How does an antibody hold on to a greasy patch surrounded by charges? At this site, methionine, isoleucine and phenylalanine side chains lie among lysines, glutamates and glutamines, so a binder has to cover nonpolar surface while accommodating polar groups that would otherwise sit in water.

Our target is a bacterial HTH-like domain-containing protein: MTEKDLGKILKEMHDKAEEGFESTNILLFGIEFAQIILKQNYKSTNIVRASGLHPSYSIELRKGVKLSKFVRPI

We start from this antibody Fv: VH: QVQLVQSGAEVKKPGSSVKVSCKASGGTFRNYSMHWVRQAPGQGLEWMGIIFPRIGIAYYNQRFKGRVTITADESTSTAYMELSSLRSEDTAVYYCARADRWFYDSQILDVWGQGTLVTVSS VL: DIVMTQTPLSLSVTPGQPASISCRSSQSLLTSSGYNALHWYLQKPGQSPQLLIYEASNRASGVPDRFSGSGSGTDFTLKISRVEAEDVGVYYCMQGLELSATFGQGTKLEIK

Computed backbone of the complex, before any changes:
């Protein structure tokens, strides 16, 4: 799974979010895919760019990746 | 210990739809991605799509886009694949297969269902 | 899509003799972390496919050590050092690099 593939999934997850939960879904994406992002040394900025979402979402994605060390989605 | 058990064989008319189920037992369903792969009689394997049950996102092979819907129900640990507008060339065995979330990057399909034969005939 | 090409498409082997199957990809399968997203599956007659080799060279659990995988980038090989009757079936390579996975055409192994 490439950064381009991850960008497609990120876009889908953002777009399915309930109103006001867009950033929450970006965090959940980061938690779900943290292992591939870290293992492949992928860049959150590249993934967000591939998604076509606003570049500022790279901050939330990065937080989600960091949170994966401490939490998992229920 | 992990098993994937699929629904039984089906015979369908052209233009109809089929929905195949894949129930996971053993392990934690939301820790896996579920893939669907088909095999026409005497032919090779064809990847159809994937679902990530925890986030509810499905992704499809472009060849099937518009005809395939993949869903999952975490409460029953079951994935579903629905193929619409059936044609005779859709006659195949349909497999579900899983990949552990730790292998999302390489998509290692380590456990396969027994397969479901779908026959499309007039 | 990444095209996967297997050779030969059919093998007939005397028991106890070695076998070798080639898989070539239209693009490199080598990831930035230094592994290859290339897997081998065996489909025995009347059965579902089963994982044989993952990431080019790692044997799956329960797979005998007479099976080995090698290669990197675009060229990969599955070897059976000594073919046994239970090894009959169709061998598939698969790329897992892209989300849209693709399989080789398969190689049918038969006993002479």
């Amino acid at each position: 799974m490439t950064e381009k593939d991850l960008g497609k999934i990120l876009k889908e997850m953002h777009d399915k979010a309930e109103e006001g939960f867009e950033s929450t879904n970006i965090l959940l994406f980061g938690i779900e895919f943290a292992q591939i992002i870290l293992k492949q040394n992928y860049k959150s900025t590249n993934i967000v760019r591939a998604s076509g979402l606003h570049p500022s979402y790279s901050i939330e994605l990065r937080k989600g990746v960091k949170l994966s060390k401490f939490v998992r989605p229920i | 210990q992990v098993q994937l058990v699929q629904s039984g064989a089906e015979v369908k008319k052209p233009g109809s739809s089929v929905k195949v189920s894949c129930k996971a037992s053993g392990g934690t369903f939301r820790n896996y991605s579920m893939h669907w792969v088909r095999q026409a009689p005497g032919q090779g394997l064809e990847w159809m799509g994937i679902i990530f049950p925890r986030i509810g996102i499905a992704y499809y092979n472009q060849r099937f886009k518009g005809r395939v819907t993949i869903t999952a129900d975490e409460s029953t640990s079951t994935a579903y694949m629905e193929l619409s507008s059936l044609r005779s060339e859709d006659t195949a065995v349909y497999y579900c297969a899983r990949a552990d979330r730790w292998f999302y990057d390489s998509q290692i399909l380590d456990v396969w269902g027994q397969g479901t034969l779908v026959t499309v005939s007039s | 899509d990444i095209v996967m090409t297997q050779t030969p498409l059919s093998l007939s082997v005397t028991p106890g003799q070695p076998a070798s199957i080639s898989c070539r990809s239209s693009q490199s399968l080598l990831t930035s972390s230094g592994y290859n997203a290339l897997h081998w599956y065996l489909q025995k007659p009347g059965q579902s496919p089963q994982l044989l080799i993952y990431e080019a060279s790692n044997r799956a659990s329960g797979v005998p050590d007479r099976f080995s995988g090698s290669g990197s980038g675009t060229d990969f090989t599955l070897k059976i050092s000594r073919v046994e009757a239970e090894d009959v079936g169709v061998y598939y390579c698969m790329q897992g690099l892209e989300l849209s996975a693709t399989f080789g055409q398969g190689t049918k192994l038969e006993i002479k």

Every structure here comes from a model, and every effect on binding is computed from those structures rather than measured. Antibody residues carry the label VH or VL, and unlabelled ones belong to the target. Numbering runs sequentially along each chain.

## Candidate 1

We begin in CDR-L1 with VL Ser32 to Asn, a swap that is expected to help. The serine makes a hydrogen bond to the backbone of target Gln40. Asparagine keeps that bond, adds another through its own backbone, and rests against the glutamine. The longer amide probably fits this polar helix end more closely. We carry it forward as the best design so far.

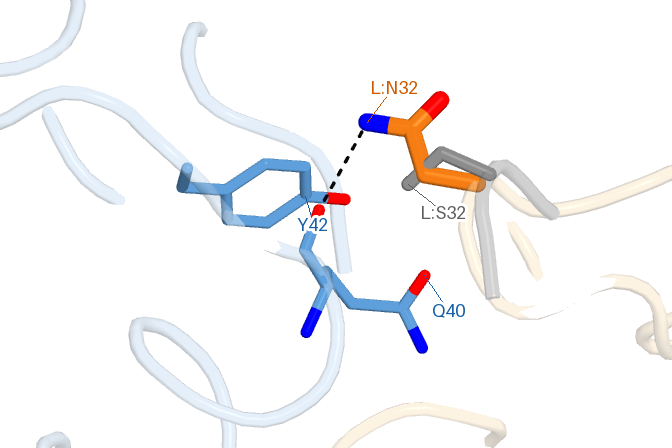
VL Ser32 to Asn, with the old side chain gray, the new one orange, and target Gln40 and Tyr42 blue. These views use one predicted model apiece and draw its polar contacts as dashes; some don't hold up in repeat predictions, and the text doesn't count them.

## Candidate 2

Changing VH Asp105 to Arg, in CDR-H3, is expected to hurt. Aspartate forms a salt bridge with Lys39, hydrogen-bonds to Gln40 and the Met1 backbone, and lies against Ile36. Arginine only grazes the target. Putting a long, positive side chain where a lysine had a negative partner is the likely problem, and we keep aspartate.

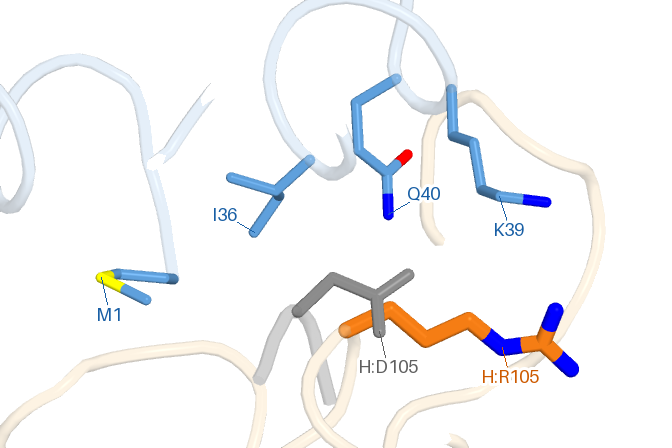
VH Asp105 to Arg, with target Met1, Ile36, Lys39 and Gln40.

## Candidate 3

In CDR-L3, VL Leu97 to Phe leaves predicted binding about the same. Both residues hydrogen-bond to Met1, backbone to backbone. The ring adds contact with Thr2, apparently of little value, so leucine stays.

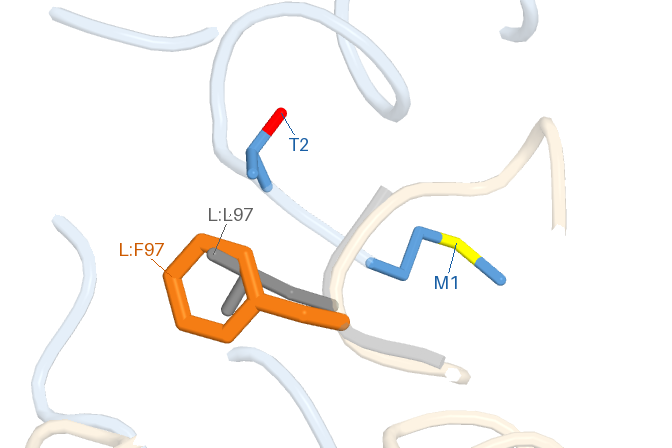
VL Leu97 to Phe beside target Met1 and Thr2.

## Candidate 4

Next comes VH Tyr59 to Trp in CDR-H2, with no real change expected. Tyrosine leans on Lys8 and hydrogen-bonds to it. Tryptophan gives up the bond but touches both Lys8 and Glu12, perhaps an even trade. We retain tyrosine.

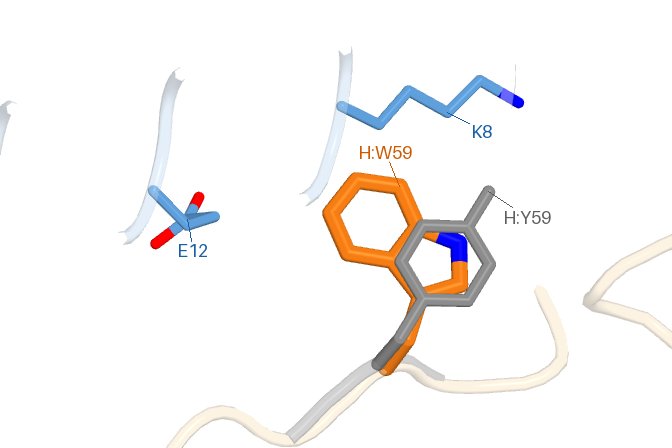
VH Tyr59 to Trp, with target Lys8 and Glu12.

## Candidate 5

What about VL Asn32 to Leu? We expect it to hurt. Leucine keeps the bond from its own backbone to Gln40, but its side chain cannot hydrogen-bond and settles against Tyr42 instead. Since the two residues are similar in size, the amide seems to be what matters. Asparagine remains.

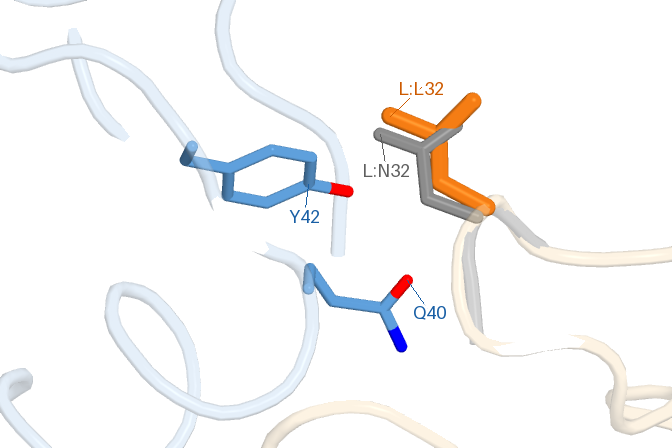
VL Asn32 to Leu near target Gln40 and Tyr42.

## Candidate 6

Back in CDR-H3, VH Arg101 to Met is expected to be neutral. In the best design so far, this arginine only brushes Ile31, Glu32 and Gln35. Methionine brushes Glu32, while neighbouring VH Trp102 gains contact with Arg72. There seems to be little to lose or gain, and we leave the swap behind.

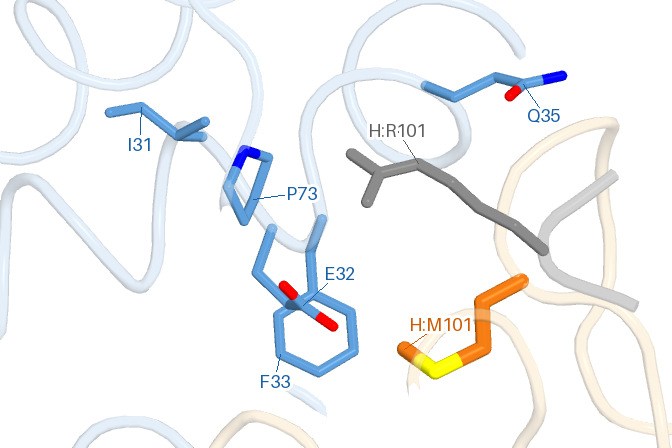
VH Arg101 to Met, with target Ile31, Glu32, Phe33, Gln35 and Pro73.

## Candidate 7

Trimming VH Arg30 to Ala in CDR-H1 makes little predicted difference. Arginine rests on Ile74, the last residue of the target sequence, whereas alanine just skims Glu32. That contact with the chain end looks dispensable, though arginine stays in the design.

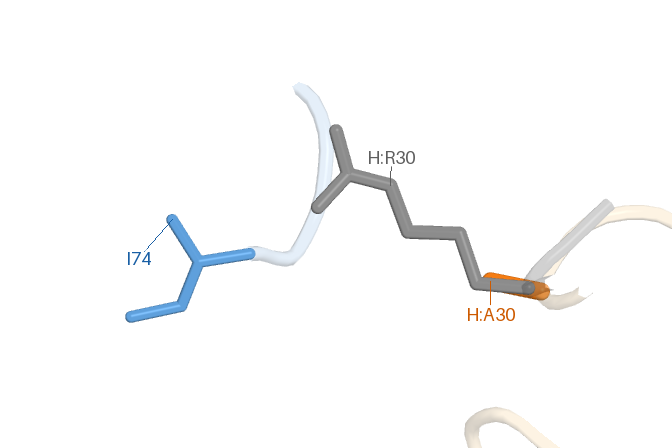
VH Arg30 to Ala beside target Ile74.

## Candidate 8

With VL Leu97 to Thr, binding is expected to suffer. The backbone hydrogen bond to Met1 survives, so the contacts do not explain the result. Given that phenylalanine is tolerated, this position may prefer something larger and less polar than threonine. We keep leucine.

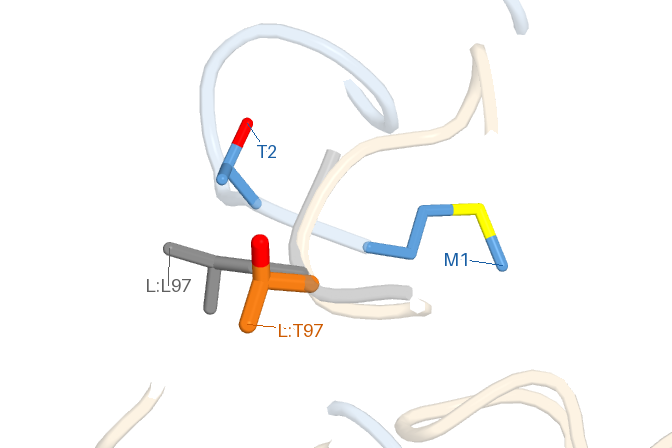
VL Leu97 to Thr, with target Met1 and Thr2.

## Candidate 9

Further along CDR-L3, VL Leu99 to Ile is expected neither to help nor to hurt. Leucine nestles among Met1, Asp5 and Ile9, with its backbone bonded to Asp5. Isoleucine preserves all but the Ile9 contact. Elsewhere, VH Ile57 loses touch with Met13, and VH Asp105 loses its bond to Gln40. The interface appears to absorb these losses, but with nothing gained, leucine remains.

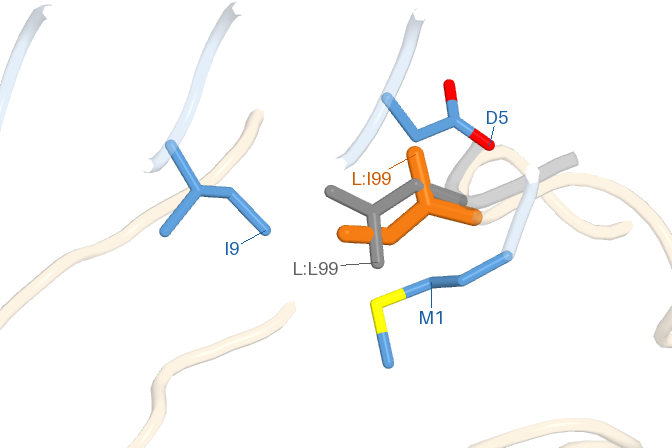
VL Leu99 to Ile among target Met1, Asp5 and Ile9.

## Candidate 10

Now take VH Trp102 to Asp in CDR-H3, which is expected to help. Tryptophan lies against Gln35 and hydrogen-bonds to it through the backbone, while aspartate hardly reaches it. The contacts therefore offer no explanation for the gain. Possibly the loop sits better without the bulky ring, or with a negative charge beside VH Arg101. This swap joins VL Asn32 in the best design so far.

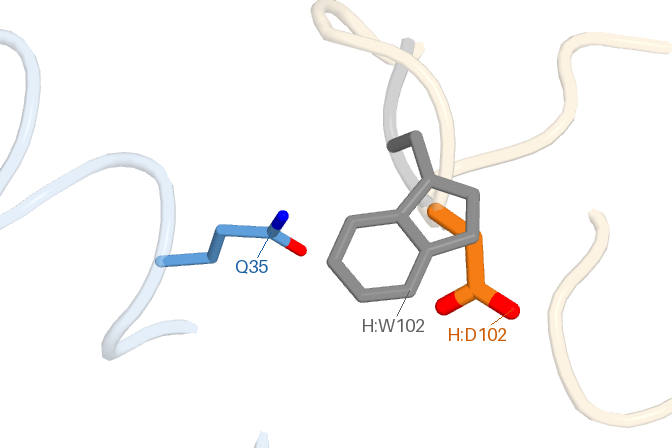
VH Trp102 to Asp beside target Gln35.

## Candidate 11

On this new background we revisit VL Asn32 to Leu, and it is expected to hurt badly. Again leucine loses the bond to the Gln40 backbone and shifts its packing to Tyr42. This time a salt bridge between VH Arg101 and Glu32 also disappears, although we cannot say that this causes the larger penalty. Both backgrounds favor asparagine, which we keep.

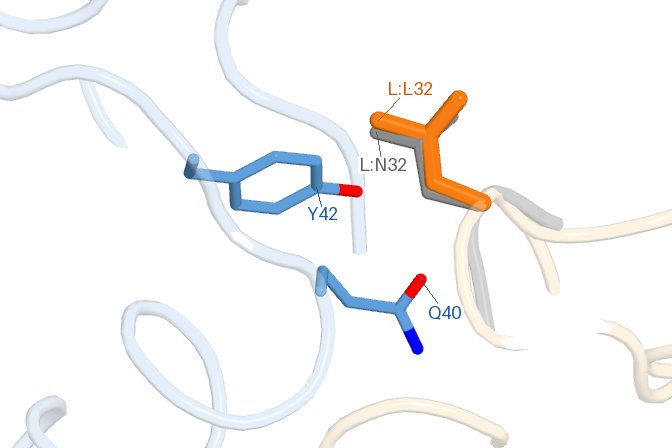
VL Asn32 to Leu, with target Gln40 and Tyr42.

## Candidate 12

For VH Asn31 to Asp in CDR-H1, the prediction is essentially unchanged. Neither residue makes lasting contact with the target. Notice that the salt bridge from VH Arg101 to Glu32 vanishes here too, without evident cost, which suggests it contributes little. The swap is not adopted.

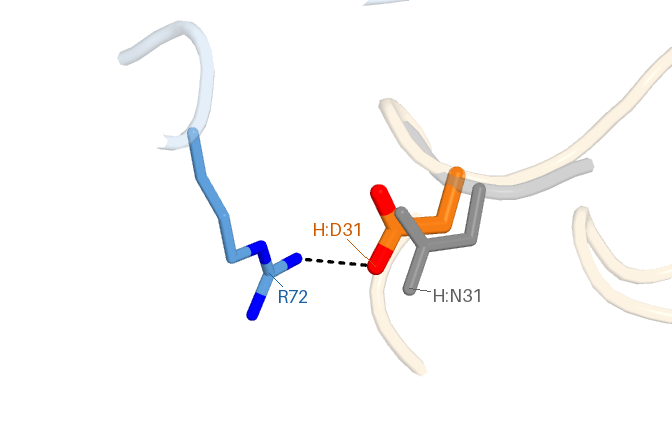
VH Asn31 to Asp, shown with target Arg72.

## Candidate 13

Turning VH Arg54 to Pro in CDR-H2 is expected to hurt. This arginine pairs its charge with Glu32 and lies against Pro73. Proline touches Glu32 but offers no charge, and VL Ser33 also loses contact with Lys39. The missing salt bridge is a plausible cause, though proline may also constrain the loop unfavorably. We hold on to arginine.

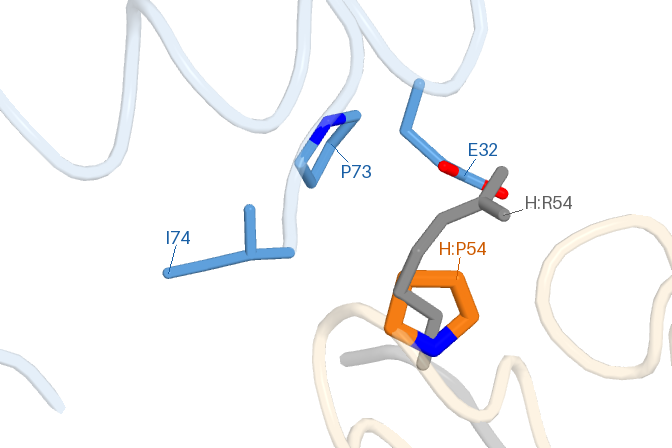
VH Arg54 to Pro, with target Glu32, Pro73 and Ile74.

## Candidate 14

Little effect is expected from VL Tyr35 to Asn in CDR-L1. At this stage tyrosine hydrogen-bonds to Gln40, while the shorter asparagine merely grazes Lys39. The bridge from VH Arg101 to Glu32 drops out again. Neither interaction looks essential, and the design keeps its tyrosine.

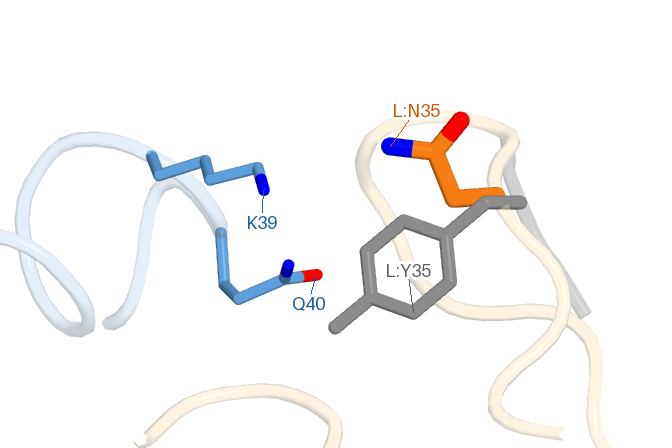
VL Tyr35 to Asn near target Lys39 and Gln40.

## Candidate 15

Swapping VH Arg101 to Lys leaves expected binding about level. Arginine now lies along Glu32, forming a salt bridge and a hydrogen bond to its backbone. Lysine loses all of this and only skims Gln35. As with methionine earlier, the arginine seems replaceable, however convincing its contacts look. Lysine is not carried forward.

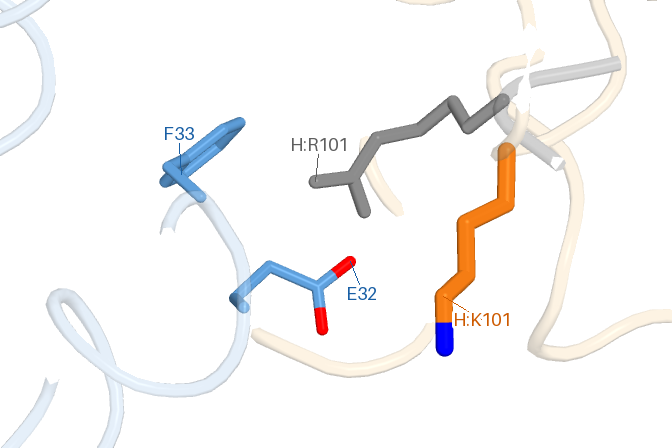
VH Arg101 to Lys, with target Glu32 and Phe33.

## Candidate 16

VL Leu97 to Ile is predicted to make no appreciable difference. The backbone bond to Met1 persists. Isoleucine branches next to the backbone just as threonine does, so threonine's penalty more likely reflects polarity or small size than branching. Leucine stays.

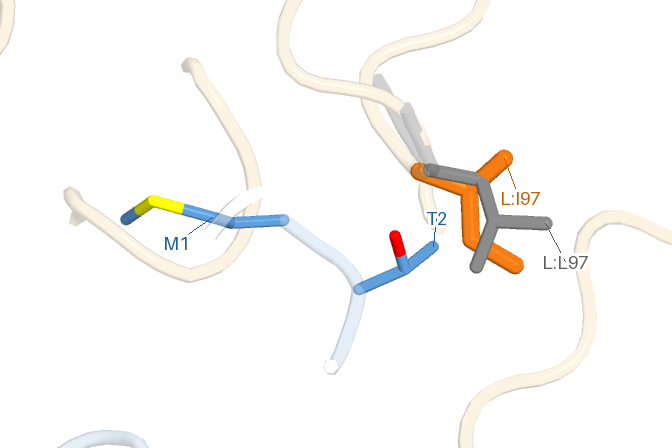
VL Leu97 to Ile beside target Met1 and Thr2.

## Candidate 17

From VL Leu99 to Trp, we expect a large loss in binding. Tryptophan keeps the contacts with Asp5 and Ile9 but exchanges Met1 for Lys8. Meanwhile VH Tyr59 leaves Lys8 for Ile9 and Glu12, VH Ile55 loses contact with Glu32, and VH Asp102 gains a backbone bond to Gln35. The big ring probably crowds its neighbours into a poorer arrangement, which the new contacts cannot offset. We keep leucine.

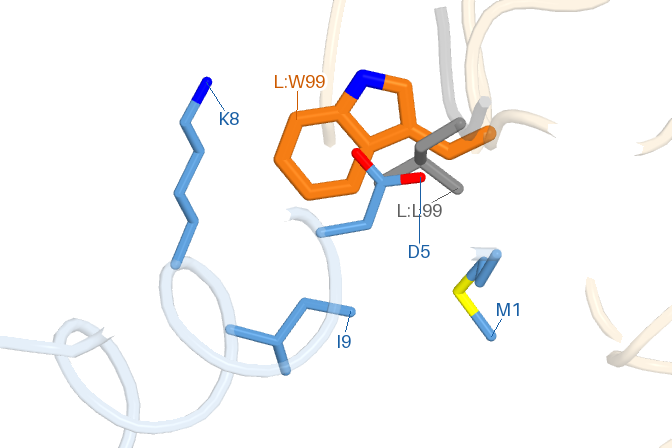
VL Leu99 to Trp among target Met1, Asp5, Lys8 and Ile9.

## What this target asks of a binder

The best design overall is candidate 10, combining VL Ser32 to Asn with VH Trp102 to Asp. It is predicted to bind far better than the start, and its interface is modelled with confidence.

Here is its sequence: VH: QVQLVQSGAEVKKPGSSVKVSCKASGGTFRNYSMHWVRQAPGQGLEWMGIIFPRIGIAYYNQRFKGRVTITADESTSTAYMELSSLRSEDTAVYYCARADRDFYDSQILDVWGQGTLVTVSS VL: DIVMTQTPLSLSVTPGQPASISCRSSQSLLTNSGYNALHWYLQKPGQSPQLLIYEASNRASGVPDRFSGSGSGTDFTLKISRVEAEDVGVYYCMQGLELSATFGQGTKLEIK

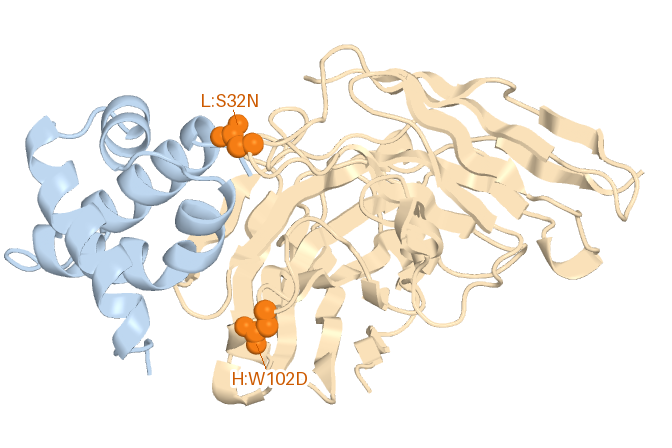
The whole final complex, with the target pale blue, the binder pale orange, and VL Asn32 and VH Asp102 as orange spheres.

So how do we cover a greasy patch surrounded by charges? In the model, VH Phe52, VH Ile55, VH Ile57 and VL Leu99 cover the surface formed by Met1, Ile9, Met13 and Phe33. Of these, only VL position 99 is varied here, and the predictions favor a medium aliphatic side chain, leucine or isoleucine. Nearby, VL position 97 holds Met1 through its backbone and accepts leucine, isoleucine or phenylalanine.

Around that patch, the predictions favor asparagine at VL position 32 to meet Gln40, arginine at VH position 54 opposite Glu32, and aspartate over tryptophan at VH position 102. They also prefer aspartate to arginine at VH position 105, although its early salt bridge to Lys39 is not among the final contacts. VH positions 30, 31, 59 and 101 and VL position 35 tolerate the swaps tried.

The same predictions argue against leucine at VL position 32, threonine at VL position 97, proline at VH position 54, and a bulky tryptophan at VL position 99. Overall, they favor a snug nonpolar centre with well-matched polar partners around it, and they do not reward extra contact for its own sake.